User: What surface does this minibinder cover on its target, a CdiI immunity protein domain-containing protein from Burkholderiaceae?

Target: MNSSERYPEMDRMFGIYFGQDFDLFGETVPEIVACYKKGSPYRYQELIQEMNSFRGEHPDDLDSAFEKDYGRDFDPKLWGYTTASFFDELKRLLSE

Starting binder, 92 residues: GPFLDFYTIEELKKMSKEDLGVIVIMALFDEGILSAKEAIAALEQLAEKIRYKSKVLEKAAERLLKIGEKENPEPNKDVIERAKEILKKVRQ

In silico complex, binder last:
């Protein structure tokens, strides 16, 4: 099972909402996440669980695993985050 | 057909960045990448930036309203209500 079949909400968040057209959804991380929540009011819990599962599967290689699967579309460092700190920030915003 | 087909190349070249944003949102919806609920949420956020002054936005909201009304197994009340609110504000 490839990452898109296993982690569909991560694909959506990082490939669409934080992809090349991210400014359609907002100018800042909180704005983009708010737009995602309004369009996906029940699926954001699945996103949180996917991020937890991805992180748990990559305890020693989170950065390289994330870059491999999502780095074509999105680089958290350009937004001022590590992969881990970006997951933490998303989980905080999604839980508000 | 696709929402983009409502516009000629010449019309697209004259559009503001924000109106082109509406076009892209509707293209993502037409391709099945965004759901109707996701598309309406993105349109709501963009509508605030353009202060609801857009005929392109009006046409997009009208399309999503009709789609919400025809959804199976039942109409999508959330999309319908939100599309109607955009239309109300655009037409003020």
């Amino acid at each position: 099972m490839n990452s898109s079949e296993r982690y569909p909400e991560m694909d959506r968040m990082f490939g669409i909402y934080f992809g090349q057209d991210f400014d359609l959804f907002g100018e800042t991380v909180p704005e983009i996440v708010a737009c995602y929540k309004k369009g996906s009011p029940y699926r954001y819990q699945e996103l949180i669980q996917e991020m937890n599962s991805f992180r748990g599967e990559h305890p020693d290689d989170l950065d390289s695993a994330f870059e491999k699967d999502y780095g074509r579309d999105f680089d958290p460092k350009l937004w001022g985050y590590t992969t881990a700190s970006f997951f933490d920030e998303l989980k905080r915003l999604l839980s508000e | 057909g696709p929402f983009l087909d409502f516009y000629t190349i010449e019309e697209l070249k004259k559009m503001s960045k924000e109106d082109l944003g509406v076009i892209v949102i509707m293209a993502l919806f037409d391709e099945g990448i965004l759901s109707a609920k996701e598309a309406i949420a993105a349109l709501e956020q963009l509508a605030e930036k353009i202060r609801y002054k857009s005929k392109v936005l009006e046409k997009a909201a009208e399309r999503l309203l009709k789609i919400g009304e025809k959804e199976n197994p039942e109409p999508n009340k959330d999309v319908i209500e939100r599309a109607k609110e955009i239309l109300k504000k655009v037409r003020q």

Advisor: It covers a patch of helices and loops where the target's hydrophobic L24 and F25 lie among acidic residues, and extends to target R12, Y17 and the stretch from K38 to P41. The structures and binding effects here, however plausible, are computed rather than measured. Each variant is compared with the parent, the best binder so far.

User: Binder D78, in helix 6, has no steady target contact. Does D78E weaken or strengthen binding?

Advisor: It weakens predicted binding. The variant has no reliable pose, and the contacts don't explain the loss.

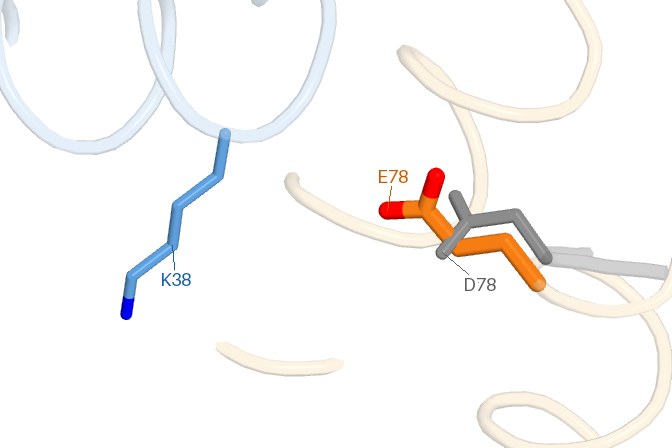
D78E near target K38, with the old side chain gray, the new one orange and target residues blue. Here and below, any dashes link polar atoms that lie close in one sampled model; some don't hold up in repeat predictions, and the text doesn't count them.

User: Take V24L, K37A, Q45Y and K49A. Binder V24 touches target L24, K37 rests on target G39 and P41, Q45 hydrogen-bonds to the target's F25 backbone, and K49 pairs with target E27. Is this a worse binder than the parent?

Advisor: Yes, it is predicted to bind far worse, with an uncertain placement. Removing two lysines from the interface may contribute, but no mutation is isolated.

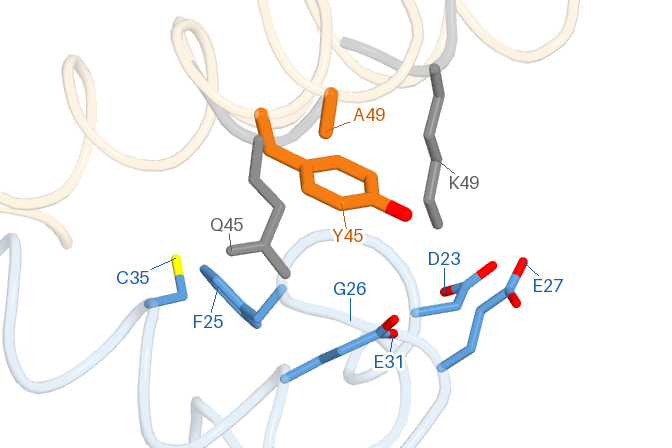
Q45Y and K49A overlaid on the parent's pose, near target F25, G26 and E27.

User: Would binding suffer with I33V, K37R, E38S and K49R? Besides those lysines, this changes loop residue I33, which touches target I16 and R12, and E38, which forms a salt bridge with target R12 and hydrogen bonds with target Y17 and S40.

Advisor: Yes, modelled binding suffers greatly, and no clear pose emerges. Serine is probably too short to replace the glutamate's bonds, though the other mutations may share the blame.

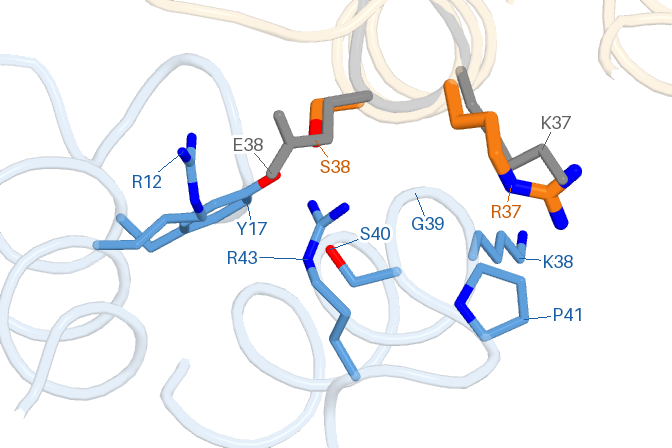
E38S and K37R on the parent's pose, with target R12, Y17, G39 and P41.

User: The binder's loop residue L34 lies against target F25. Is L34R expected to increase affinity?

Advisor: No, a large decrease is expected. The new contacts are uncertain, but a charged group likely pays to shed water beside a phenyl ring that leucine suits well.

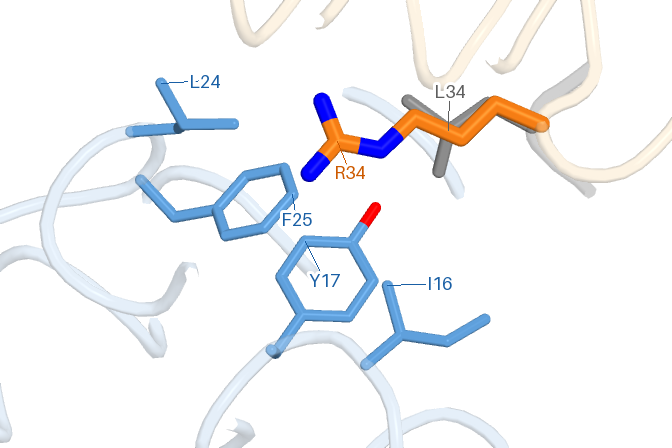
L34R on the parent's pose, among target I16, Y17, L24 and F25.

User: Does Q45F, replacing the helix 4 glutamine that bonds to the target's F25 backbone, weaken or strengthen binding?

Advisor: It weakens it in the prediction, leaving the pose unsettled. Phenylalanine's side chain cannot make that hydrogen bond, which may explain the loss.

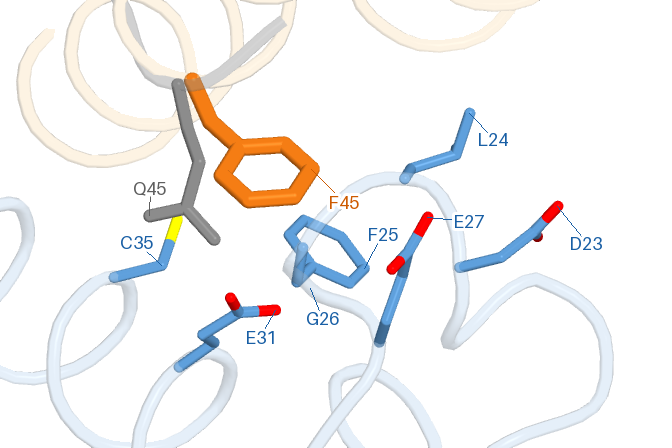
Q45F on the parent's pose, near target F25, G26 and E31.

User: Is the binder worse with G21L, I25V, Q45A and Y52K? In helix 3, G21 grazes target L24 and I25 packs against it. Q45 has its backbone bond, while loop residue Y52 has no lasting partner.

Advisor: Yes, computed binding is far worse, with no dependable pose. Shortening binder I25 and Q45 could cost packing and a hydrogen bond, but the effects can't be separated.

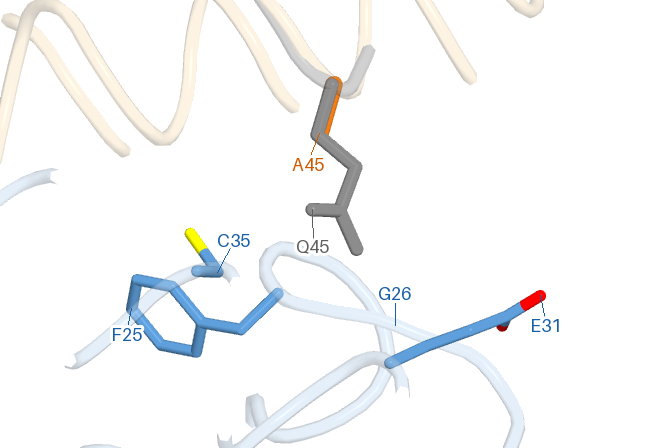
Q45A on the parent's pose, beside target F25, G26, E31 and C35.

User: Binder A42, in helix 4, sits against target F25. Would binding suffer with A42L?

Advisor: Yes, a steep loss is predicted. The variant can't be placed with confidence, but leucine may be too bulky for the space.

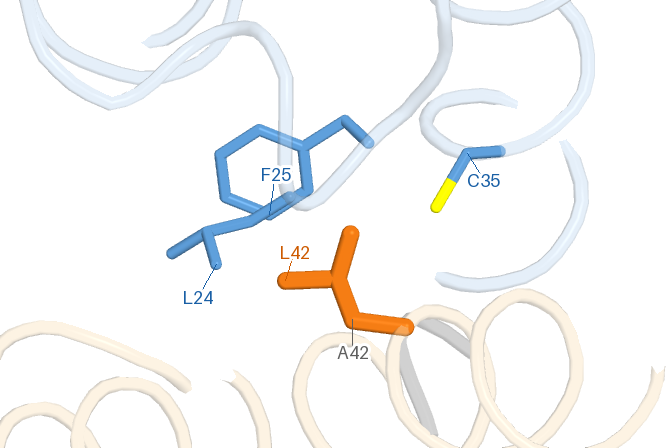
A42L on the parent's pose, with target L24, F25 and C35.

User: Is A42G, at that same contact, expected to increase affinity?

Advisor: No, a large decrease is expected, again without a clear pose. Glycine removes the methyl group and tends to loosen helices. With both larger and smaller residues losing, alanine seems a close fit.

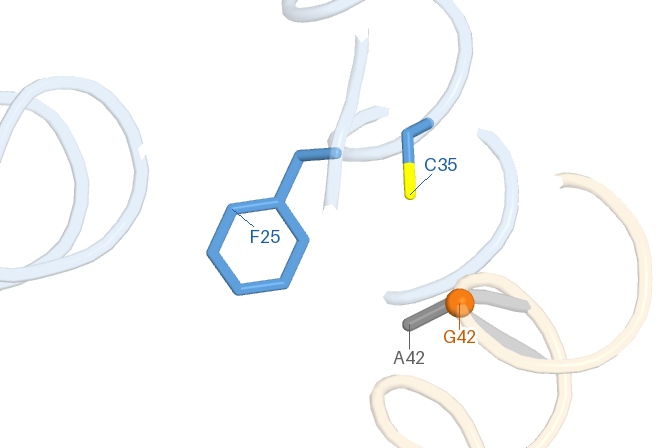
A42G beside target F25 and C35.

User: Do K17R, G21Y, L28F and A41L weaken or strengthen binding? Binder K17 pairs with target D23, G21 and L28 brush target L24, L28 also skims target F25, and A41 touches target K38.

Advisor: They sharply weaken predicted binding, and the contacts become uncertain. Every side chain grows, so crowding is plausible.

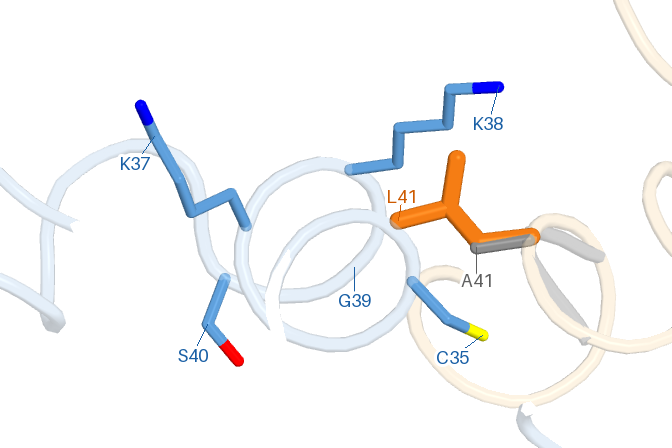
A41L on the parent's pose, near target C35, K38 and G39.

User: Is the binder worse after E38Q, A41W, Q45R and R82E? Binder E38 holds target R12 and Y17, A41 meets target K38, and Q45 and R82 bond to the backbones of target F25 and K38, respectively.

Advisor: Yes, it is modelled as far worse, with no trustworthy pose. Losing the salt bridge to target R12 is one possible cause, alongside tryptophan's bulk and the charge reversal.

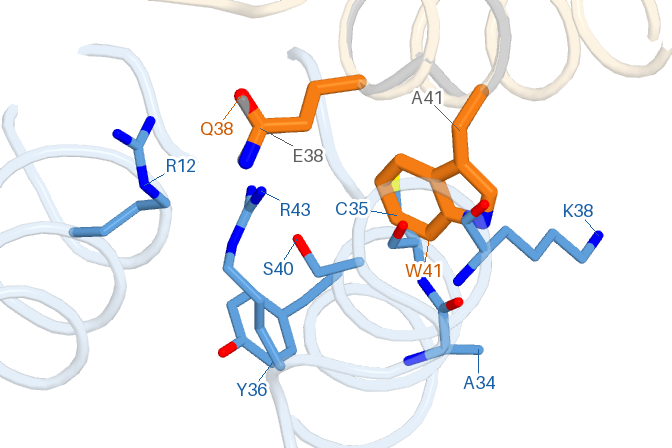
E38Q and A41W on the parent's pose, with target R12, C35, K38 and S40.

User: Binder V24, in helix 3, rests on target L24. If V24K were made, would binding suffer?

Advisor: No, predicted binding improves greatly, and this variant becomes the parent. The lysine still touches target L24 and adds a salt bridge to target D21. Its hydrocarbon stem likely stands in for valine while its charged tip reaches the acid. Elsewhere, binder K17 loses its bridge to target D23, and E38 stops packing against target R12 but stays paired with it.

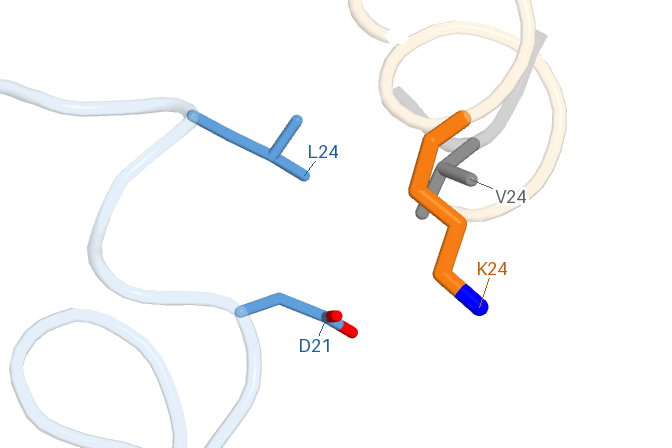
V24K with target D21 and L24.

User: Are L28Y, K37I, E38L and A41Q expected to increase affinity? Binder L28 skims target L24 and F25, K37 touches target G39 and P41, E38 bonds to target R12 and Y17, and A41 meets target K38.

Advisor: No, a large decrease is expected, and the placement is unclear. Leucine cannot satisfy the glutamate's polar partners, making E38L a suspect, though an unproven one.

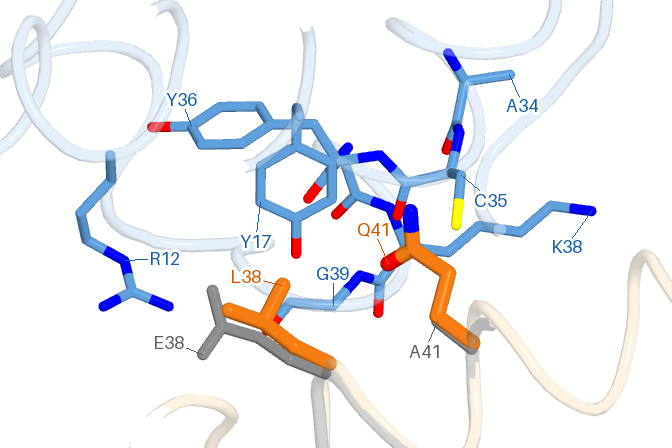
A41Q and E38L on the parent's pose, near target R12, Y17 and K38.

User: Do K17L, I33L, E38G and Q45S weaken or strengthen binding? Binder K17 now only grazes target D23, I33 contacts target R12 and I16, and E38 and Q45 make their polar bonds.

Advisor: They greatly weaken computed binding, leaving no settled pose. Stripping polar contacts from helix 4 while introducing a flexible glycine may be responsible.

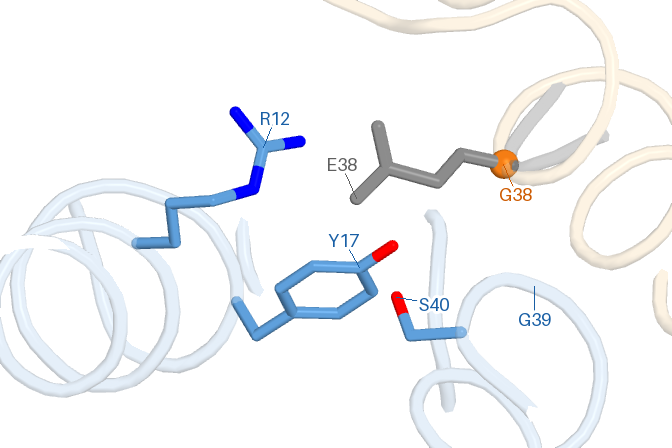
E38G on the parent's pose, with target R12, Y17, G39 and S40.

User: Is the binder worse with G21Y, I25F, E38N and A42M? Binder G21 and I25 face target L24, E38 holds target R12 and Y17, and A42 meets target F25.

Advisor: Yes, far worse by prediction, with unresolved contacts. The variant removes the glutamate's charge and enlarges an apparently snug alanine, either of which could hurt.

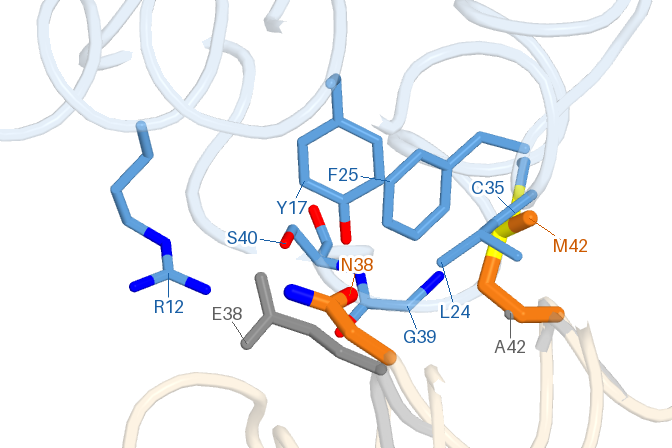
E38N and A42M on the parent's pose, near target R12, Y17 and F25.

User: Would binding suffer with L28Y, K37F, Q45Y and D78E? Binder L28 skims target L24 and F25, K37 touches target G39 and P41, Q45 bonds to the target's F25 backbone, and D78 has no steady partner.

Advisor: No, modelled binding improves, and all four mutations join V24K in the parent. Binder Y28 hydrogen-bonds to target D21 and packs against target L24. F37 lies on target G39 and Y42, Y45 covers target L24, F25 and G26, and E78 hydrogen-bonds to target Y42. Binder K17 also regains its bridge to target D23.

The rings plausibly bury more surface, but none earns individual credit. D78E loses alone, and L28Y and Q45Y appear in losing combinations, so context seems to matter.

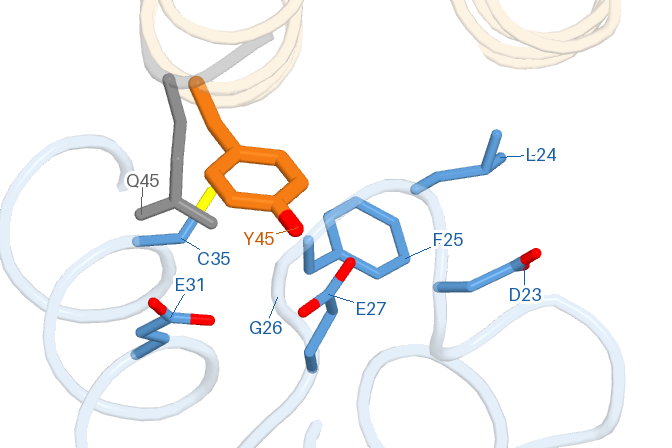
Q45Y with target L24, F25, G26 and their neighbors.

User: Binder G21 makes only glancing contact with target L24. Is G21V expected to increase affinity?

Advisor: No, a decrease is expected. Valine does pack against target L24, but binder Y45 leaves that residue to touch and hydrogen-bond with target E31, and binder K17 loses its salt bridge. The added packing apparently doesn't repay the rearrangement.

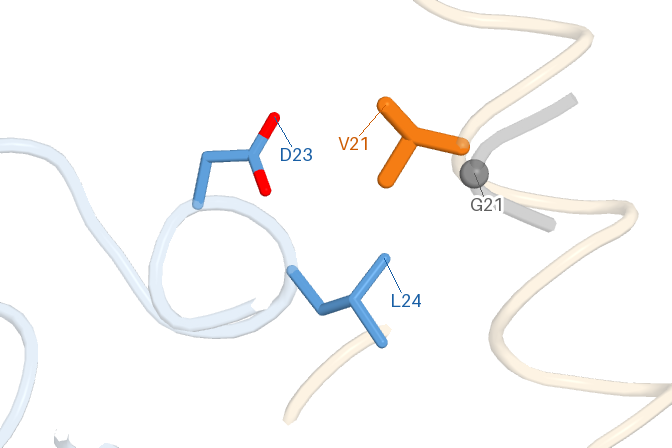
G21V beside target D23 and L24.

User: Binder Y45 covers target L24, F25 and G26. Does Y45F weaken or strengthen binding?

Advisor: It weakens predicted binding. Phenylalanine touches the same residues, so the contacts don't explain why. The hydroxyl may suit the polar surroundings near target E31.

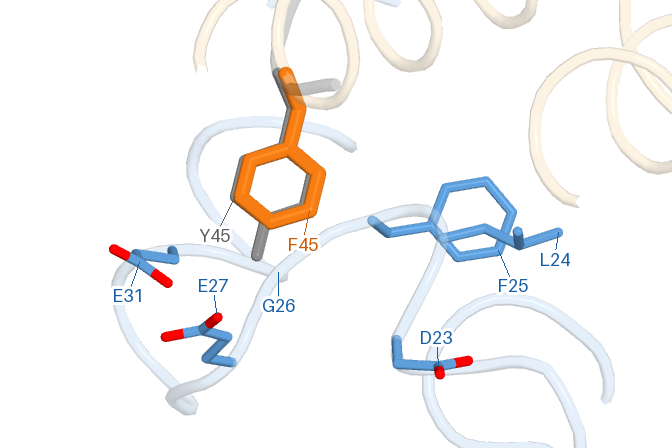
Y45F with target L24, F25, G26 and E31.

User: Is the binder worse than the parent after G21K, at the glycine that grazes target L24?

Advisor: No, it is predicted to bind better, and the mutation is kept. Binder K21 packs against target D23 and L24 and forms a salt bridge with that aspartate, while binder K17 loses its own. Valine also costs the K17 bridge but cannot replace it, which may account for the difference.

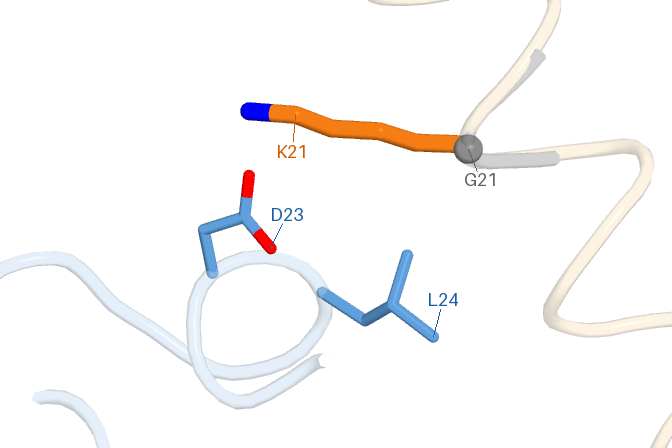
G21K beside target D23 and L24.

User: Which design is best overall?

Advisor: The one carrying G21K, V24K, L28Y, K37F, Q45Y and D78E. It is predicted to bind far better than the starting binder, with a confidently modelled interface.

Final binder: GPFLDFYTIEELKKMSKEDLKVIKIMAYFDEGILSAFEAIAALEYLAEKIRYKSKVLEKAAERLLKIGEKENPEPNKEVIERAKEILKKVRQ

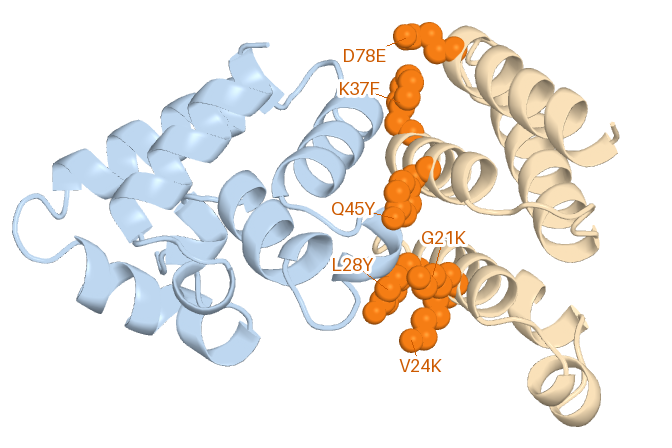
The final complex, with the target pale blue, the binder pale orange and side chains that differ from the start as orange spheres.

User: What does this target want from a binder?

Advisor: In helix 3, the predictions favor side chains that cover target L24 while reaching a nearby acid: lysine at 24 and tyrosine at 28 for target D21, and lysine at 21 for target D23. The lysines have the clearest support, since each helps as a single mutation. Binder I25 adds hydrophobic packing.

Around target F25, they favor binder leucine at 34, alanine at 42 and tyrosine at 45. Binder F37 and E78 engage target Y42, though their benefit appears only in combination. Glutamate at binder position 38 serves target R12 and Y17; every variant replacing it fares far worse, although always with other mutations present. The interface also retains the binder's I33 backbone bond to target R12, K49 paired with target E27, and A41 and R82 against target K38.

The predictions argue against arginine at binder position 34, growing or shrinking A42, valine at 21 and phenylalanine at 45. Extra hydrophobic bulk alone seems insufficient here, and the favored designs pair their packing with polar groups matched to the target.